This site on dihydroorotate dehydrogenase from Bacillota poses a problem of mixed chemistry. Its strands present leucine, isoleucine, methionine and phenylalanine, while the neighboring helices and loops bring lysines, acids and a histidine. A binder has to cover the greasy part without stranding the polar groups around it. Every structure and outcome here is a model's prediction, and none comes from an experiment.

The target sequence is: MNILIVGGDRLDNIKNKLNKCGINKVNHITGRKKGDKKIEIPKNTDVVLVLTDFIGHSMTEIIKKQSKKNHTLIMFSKRSWICIEENIKNIFID

The starting binder is this antibody Fv: VH: EVQLVESGGGLVQPGRSLRLSCTASGFDFEYYSMDWVRQAPGKGLEWVAEIDNEYFDYHTEYAESVKGRFTISRDDSKSIVYLQMNSLRTEDTALYYCTRVYTDGGPYGPRLGMDVWGKGTTVTVSS VL: DIQMTQSPSSVSASVGDRVTITCRASQSIFKLLNWYQQKPGKAPKLLIYKATNLQSGVPSRFSGSGSGTDFTLTISSLQPEDFASYFCQQSRDNRLTFGGGTKVEME

The two are predicted to dock like this:
């Protein structure tokens, strides 16, 4: 399963915990660069998880449009592991 | 108190048009995706169309069988969802249900199940 | 579109029986599967969402299981009010699809 996390600066602890749940393909976009680069959901992405604490409005709109165009699942969560775990486990794991 | 009430069904000839309406009450209509599902006599359920909320720019999706002929729309100020059905065919004959799609975590949440259904309105397309 | 294959198409059962209905998706839908009950002349009613979660007011004799492509609805002890049609439905894709339905009828 391929997950794209959008927002936040670093995910080291979150990536490790996702790996322990069997999710080993985690991509990350920090959401900091606007305007100069195309923001694109990777083709093989199963779900986009948007971290609401750390993302701008315009990045959110870009990701929402792409998720609908690509038929990619989109979810919103706070950065904390408890919130991320609840969203991921209830839909994707066990 | 949560209700969906469909109207606008009837008997029409092939090639004609109908507009269905669904009036919602008892919930914050603007936060939900709204769908149409139909059921031909003695048959199963067939998803027809969906319109998302404002937070997804009212994105629409259609079943392949109706794409290009049907248009879903909504008026959040009146809490009404519409289905404009053009170029009707005999295979469009069905009971048409209006549905609300439940989401977890507010207007951006993933679509889950259709937790509210109307009683439906009957469309009969016959010569 | 994601095809949903539901089996059996019908089952004859008696009150107290354990009834199992299966649903198979043409590709992984994770846990994004819902189950509905429809009694004759009535609109469908949501029973289970996200494969395993009971909707409020649904008796605990109903349970769902599965993930990926293979899903099961189980009625542990059939009651008279459970004679109805049952449909699975995926919500993984932008275009939703239903299974063909299973009619549970009295033997």
């Amino acid at each position: 399963m391929n997950i794209l996390i959008v927002g936040g600066d670093r995910l080291d602890n979150i990536k490790n915990k996702l790996n322990k749940c069997g999710i080993n393909k985690v991509n990350h976009i920090t959401g900091r660069k606007k305007g100069d680069k195309k923001i694109e959901i990777p083709k093989n992405t199963d779900v986009v998880l948007v971290l609401t604490d750390f993302i701008g409005h315009s990045m959110t709109e870009i990701i929402k449009k792409q998720s609908k165009k690509n038929h990619t699942l989109i979810m919103f969560s706070k950065r904390s592991w408890i919130c991320i775990e609840e969203n991921i486990k209830n839909i994707f794991i066990d | 108190e949560v209700q969906l009430v469909e109207s606008g069904g009837g008997l029409v000839q092939p090639g004609r048009s109908l507009r269905l309406s669904c009036t919602a009450s008892g919930f914050d209509f603007e936060y939900y995706s709204m769908d149409w599902v139909r059921q031909a006599p003695g048959k199963g359920l067939e998803w027809v169309a969906e319109i998302d909320n404002e937070y997804f720019d009212y994105h629409t999706e259609y079943a392949e069988s109706v794409k290009g002929r049907f248009t879903i729309s909504r008026d959040d100020s009146k809490s009404i969802v519409y289905l404009q059905m053009n170029s009707l065919r005999t295979e469009d004959t069905a009971l048409y249900y209006c549905t609300r799609v439940y989401t977890d975590g507010g207007p951006y949440g993933p679509r889950l199940g259709m937790d509210v259904w109307g009683k439906g309105t009957t469309v009969t397309v016959s010569s | 579109d994601i095809q949903m294959t539901q089996s059996p198409s019908s089952v004859s059962a008696s009150v107290g029986d354990r009834v199992t209905i299966t649903c198979r998706a043409s590709q992984s839908i994770f846990k994004l599967l819902n189950w509905y009950q429809q009694k004759p002349g009535k609109a469908p009613k949501l029973l289970i969402y996200k494969a395993t979660n009971l909707q409020s007011g649904v008796p605990s004799r109903f349970s769902g299981s599965g993930s990926g492509t293979d899903f099961t609805l189980t009625i542990s002890s059939l009651q008279p009010e459970d004679f109805a049609s049952y449909f699975c439905q995926q919500s993984r894709d932008n275009r939703l699809t239903f299974g063909g339905g299973t009619k549970v009828e009295m033997e």

HC and LC mark the binder's heavy and light chains. Numbering runs sequentially along each chain and follows no antibody scheme. Each mutant is built on, and compared with, the best design so far, called the reference.

## Mutant 1: LC N94→S

LC N94, in CDR-L3, hydrogen bonds to the backbone of target K68 and rests against target H71. When you put serine there, predicted affinity for the target falls.

The mutant has no reliable modelled pose, so its contacts are unknown. Serine is shorter than asparagine and may be unable to reach the same backbone group. The starting design remains the reference.

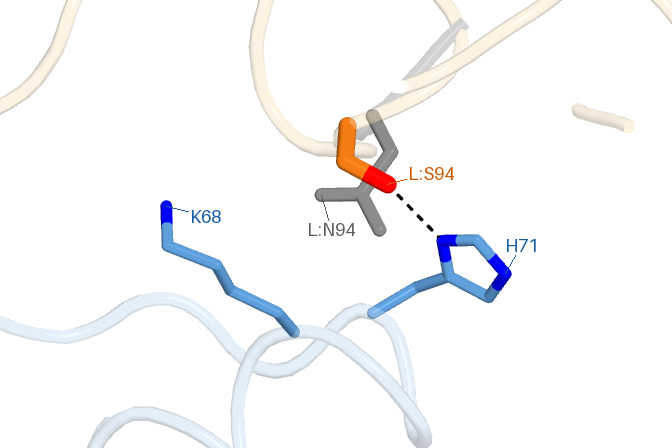
LC N94→S beside target K68 and H71, with the old side chain in gray, the new one in orange and target residues in blue. These views use one predicted model apiece and draw its polar contacts as dashes; a bond that most other predictions lack is treated as absent in the text.

## Mutant 2: LC F30→Y

LC F30, in CDR-L1, lies against target M1, D46, L73 and F92. With tyrosine present instead, the binder's predicted hold on the target stays about the same.

The new side chain hydrogen bonds to target D46, keeps M1 and F92, and trades L73 for I91. A hydroxyl must shed water to make such a bond, so gain and cost may cancel. The reference keeps phenylalanine.

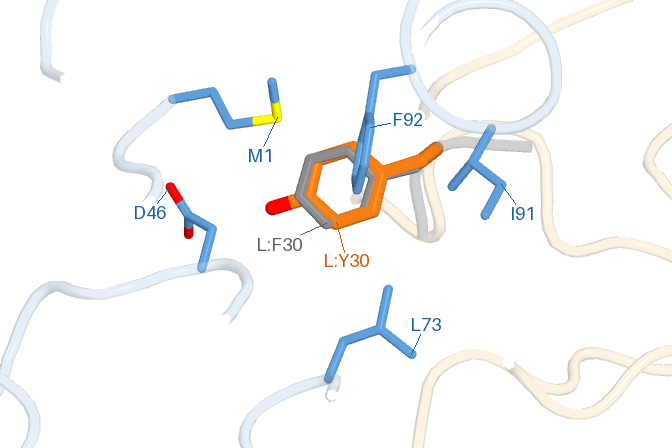
LC F30→Y among target M1, D46, L73, I91 and F92.

## Mutant 3: HC D52→W

HC D52, in CDR-H2, forms a salt bridge with target K68. Looking at tryptophan in its place, the computed verdict on binding is unfavorable.

No trustworthy pose emerges. The mutation removes the lysine's countercharge and adds a bulky ring, and either could be responsible. It is not kept.

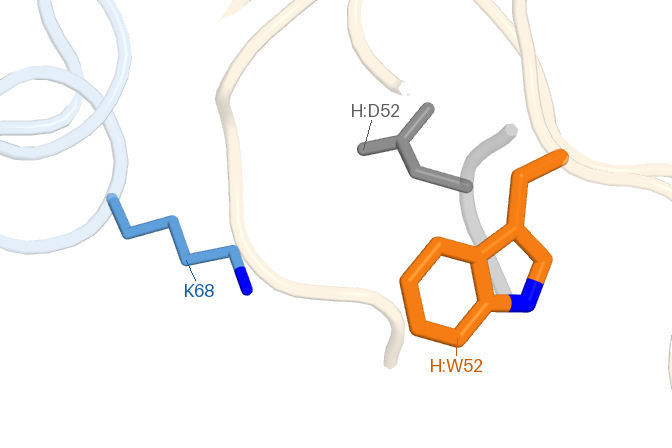
HC D52→W next to target K68.

## Mutant 4: HC D52→Q

The same aspartate, partner to target K68, now becomes a polar but neutral glutamine. This variant is expected to bind more weakly than the reference.

Its placement is also uncertain. Since two very different uncharged replacements both lose ground, the simplest inference is that the negative charge matters, although both are also larger than aspartate. HC D52 stays.

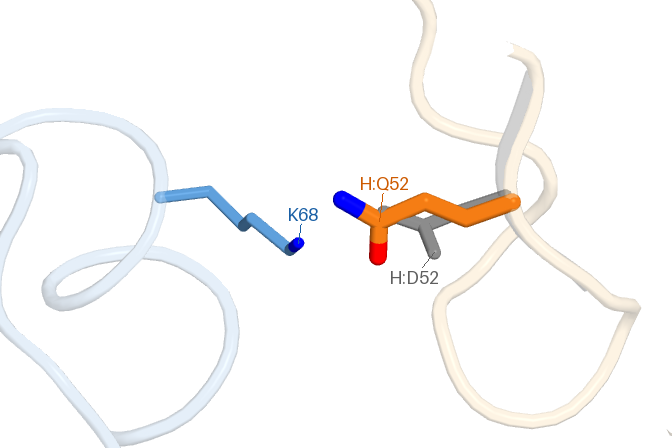
HC D52→Q near target K68, with the variant laid onto the earlier design's pose.

## Mutant 5: HC Y55→W and HC R111→I

HC Y55, in CDR-H2, makes a backbone hydrogen bond to target K64, and HC R111, in CDR-H3, sits near the like charge of target K68. With tryptophan and isoleucine in their respective places, the prediction is that the binder binds worse.

The complex cannot be modelled with confidence. Removing a repulsion sounds helpful, but the two mutations arrive together and their effects cannot be separated. Neither is carried forward.

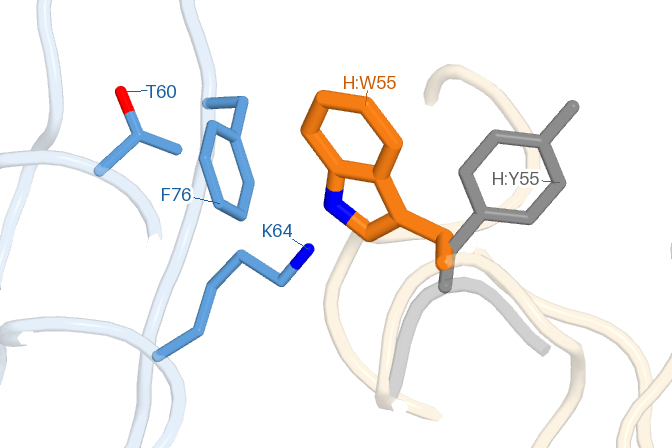
HC Y55→W with target T60, K64 and F76.

## Mutant 6: HC F56→D

HC F56, in CDR-H2, only grazes target K68 and I74. Under the change to aspartate, predicted binding is worse.

There is no dependable pose to inspect. An acid might have paired with the lysine, but it may be costly to bury near the isoleucine, or the ring may support the loop's shape. The phenylalanine is retained.

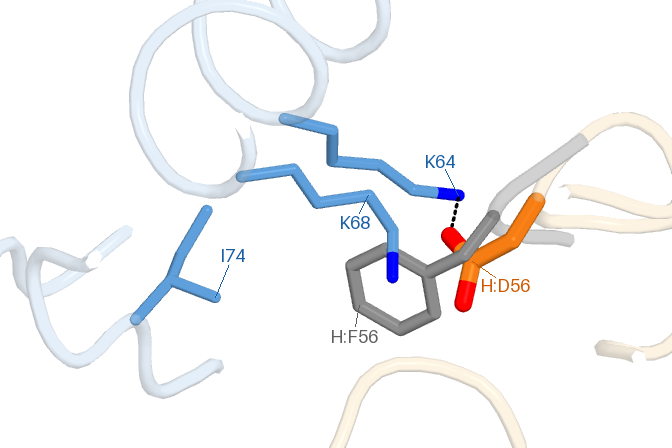
HC F56→D with target K64, K68 and I74.

## Mutant 7: HC Y55→F

This mutation strips the hydroxyl from HC Y55, the residue with the backbone hydrogen bond to target K64. When you put phenylalanine here, predicted affinity rises.

The backbone bond survives, and the ring now packs against target K64 and F76. Without its hydroxyl, it probably settles more easily against the lysine's hydrocarbon stem and the neighboring aromatic ring. This mutant becomes the reference.

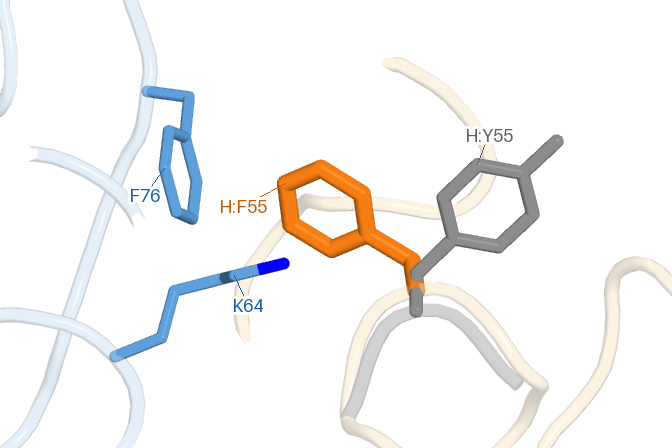
HC Y55→F beside target K64 and F76.

## Mutant 8: HC R111→Y

Here HC R111, close to the positive charge of target K68, changes alone. With tyrosine present, the binder's hold is predicted to loosen sharply.

No convincing pose results, and the arginine's apparently repulsive contact does not explain the loss. It may support CDR-H3 or the pairing of the chains, which would also fit the isoleucine double mutant. The reference keeps arginine.

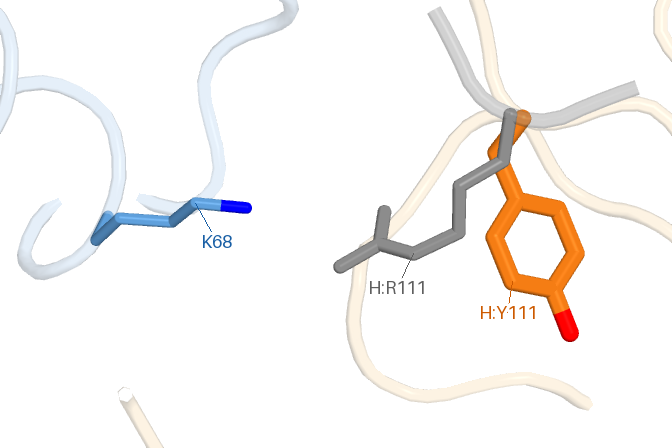
HC R111→Y near target K68.

## Mutant 9: LC L32→W

LC L32, in CDR-L1, nestles against target L73 and I91. Looking at tryptophan here, the predicted effect on binding is strongly unfavorable.

The model cannot settle on a bound arrangement. Both residues are hydrophobic, so the likely trouble is shape: a rigid indole may not fit where leucine does. The mutation is dropped.

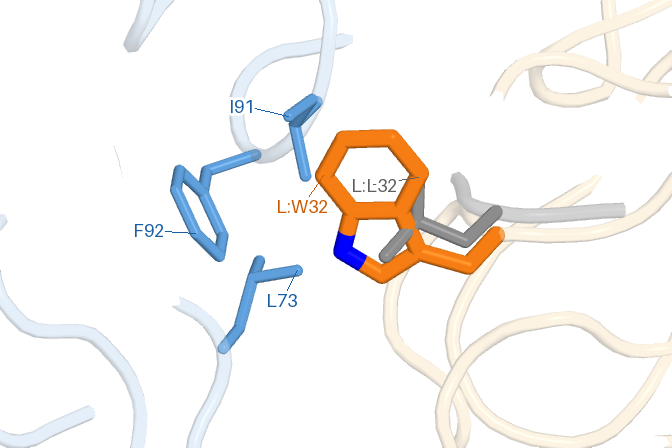
LC L32→W with target L73, I91 and F92, the variant laid onto the earlier design's pose.

## Mutant 10: HC Y108→W

HC Y108, in CDR-H3, leans on target F76. The tryptophan variant is expected to bind on par with the reference.

Tryptophan touches the same phenylalanine and finds no new partner, which suggests that its extra surface goes unused. The reference is unchanged.

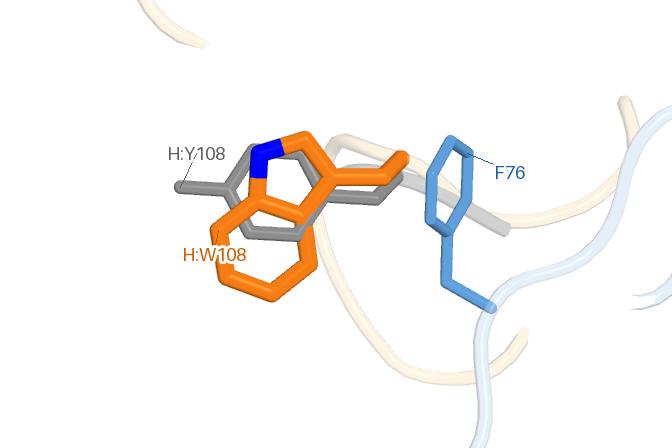
HC Y108→W beside target F76.

## Mutant 11: HC D104→T

In the current reference, HC D104 of CDR-H3 hydrogen bonds to target N90. With threonine in place, the binder is modelled as binding worse.

Threonine makes no lasting contact with the target, and packing between HC F56 and target F76 also disappears. The aspartate's bond may therefore help seat the binder beyond its own loop. HC D104 is kept.

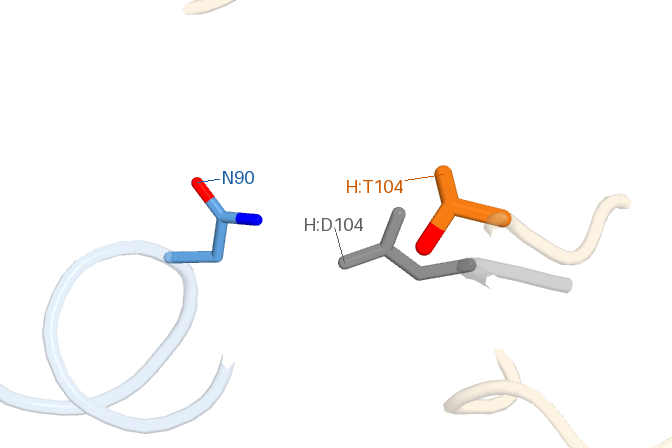
HC D104→T near target N90.

## Mutant 12: HC G105→R and HC P110→I

Both positions lie in CDR-H3, where HC G105 has no consistent target contact and HC P110 now touches target M75 and I91. Under the pair of mutations, predicted binding is better.

The arginine packs against target N87 and hydrogen bonds to it, while the isoleucine covers target L73 and M75. LC R95 also comes to rest on target H71. Longer polar reach, a better hydrophobic fit or an altered loop shape could each contribute, so neither mutation can take the credit alone. Both enter the new reference.

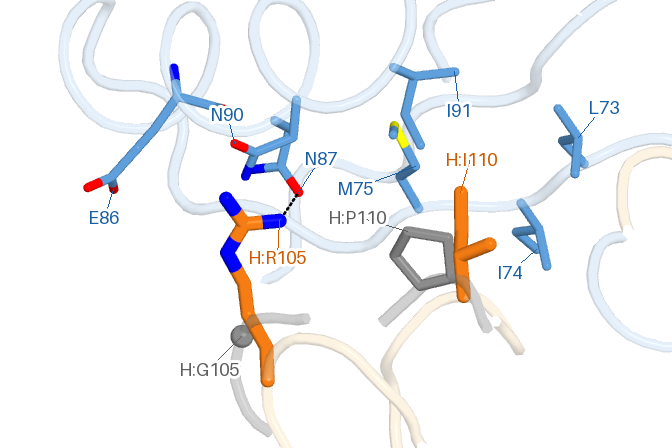
HC G105→R and HC P110→I with target L73, I74, M75, E86, N87, N90 and I91.

## Mutant 13: HC Y108→S

HC Y108 still lies against target F76. When you put the much smaller serine there, computed affinity rises.

Serine keeps the contact with that phenylalanine, while LC R95 loses its contact with target H71. These changes do not explain the gain. Given the neutral tryptophan result, a large ring seems unnecessary, and a small residue may suit the remodelled loop. This mutant is now the reference.

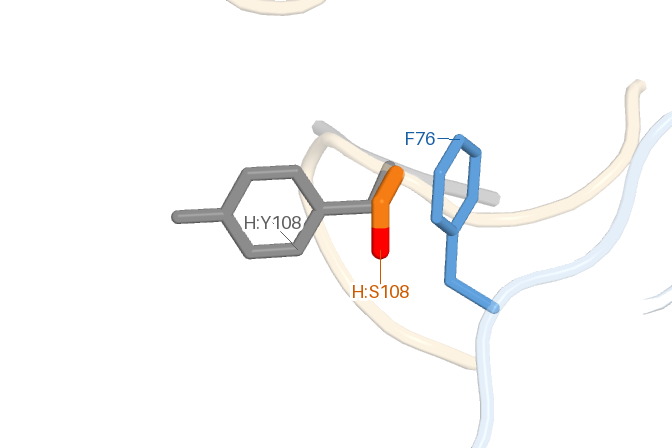
HC Y108→S beside target F76.

## Mutant 14: LC N94→R

LC N94 still bonds to the backbone of target K68 and touches target H71. With arginine present, the binder's predicted hold loosens greatly.

The arginine finds no stable target partner, and the surroundings of target K68 rearrange. Its salt bridge moves from HC D52 to HC D57, HC F56 swaps packing against it for a backbone hydrogen bond, and HC R111 is no longer close. Taken with the serine result, this suggests that asparagine's size and amide geometry suit the spot. The mutation is discarded.

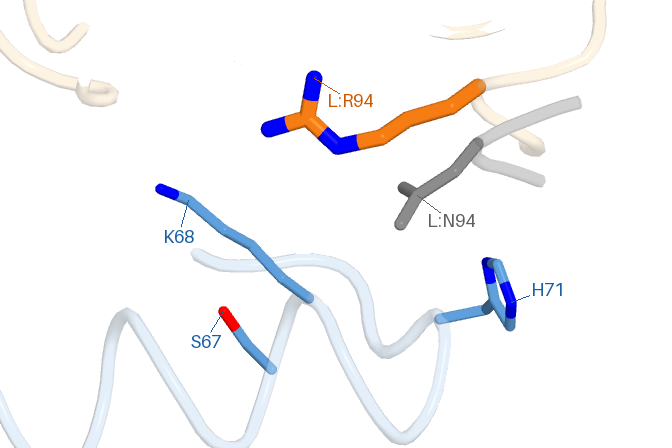
LC N94→R with target S67, K68 and H71.

## Mutant 15: LC K50→N and LC D93→L

LC K50, in CDR-L2, rests on target N90, while LC D93, in CDR-L3, both hydrogen bonds to and packs against target H71. Looking at the two mutations together, the computed verdict on binding is unfavorable.

The asparagine only brushes target N90 and I91, and the leucine hardly meets target H71. LC R92 gains a salt bridge with target D46 but gives up its bond to the backbone of target H71. Weakened contact at either mutated position could account for the result, and neither change is kept.

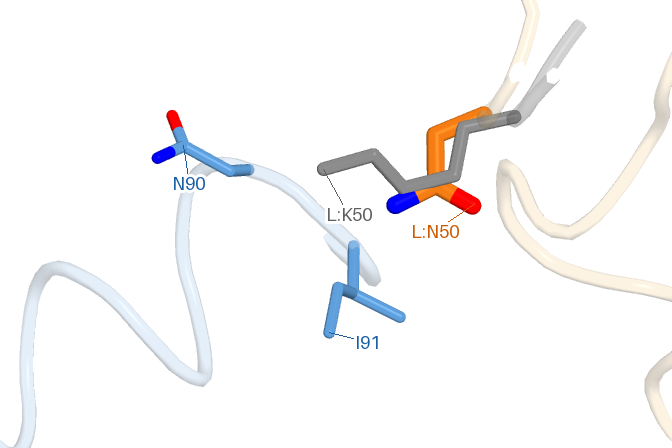
LC K50→N near target N90 and I91.

## The resulting design

The best design is mutant 13, which carries HC Y55→F, G105→R, Y108→S and P110→I with an unchanged LC. It is predicted to bind far better than the start, and its interface is modelled with confidence. In this complex HC R105 forms a salt bridge with target E86, whereas it met target N87 in mutant 12.

Its sequence is: VH: EVQLVESGGGLVQPGRSLRLSCTASGFDFEYYSMDWVRQAPGKGLEWVAEIDNEFFDYHTEYAESVKGRFTISRDDSKSIVYLQMNSLRTEDTALYYCTRVYTDRGPSGIRLGMDVWGKGTTVTVSS VL: DIQMTQSPSSVSASVGDRVTITCRASQSIFKLLNWYQQKPGKAPKLLIYKATNLQSGVPSRFSGSGSGTDFTLTISSLQPEDFASYFCQQSRDNRLTFGGGTKVEME

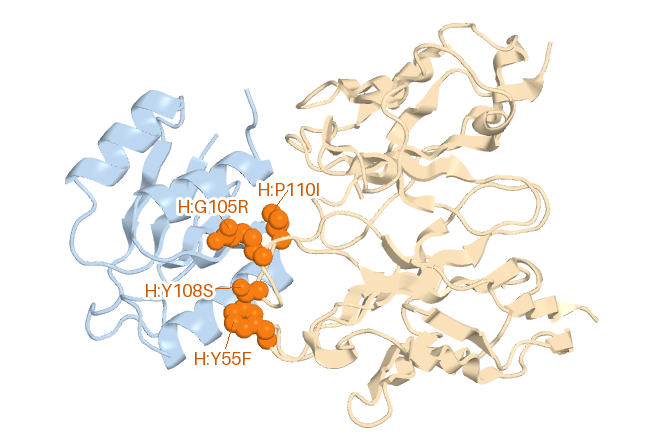
The whole final complex, with the target in pale blue, the binder in pale orange and the side chains that differ from the start as orange spheres.

## What this target wants

Over the hydrophobic patch, the predictions favor nonpolar side chains of fitting size. HC F55 and F56 cover target K64 and F76, HC I110 meets target L73 and M75, and LC F30 and L32 gather around target L73. Tyrosine is tolerated at LC 30, and serine is favored at HC 108 in the final loop.

Around the patch, they favor specific polar partners: an acid at HC 52 for target K68, asparagine at LC 94 for that lysine's backbone, and aspartate over threonine at HC 104. Support for HC R105, HC I110, LC K50 and LC D93 comes only from paired mutations.

The predictions argue against adding bulk for its own sake, since no tryptophan mutant improves on its reference and the one at LC 32 fares far worse. They also disfavor an acid at HC 56, disturbing the group around target K68 and H71, and replacing HC R111 merely because its charge looks misplaced.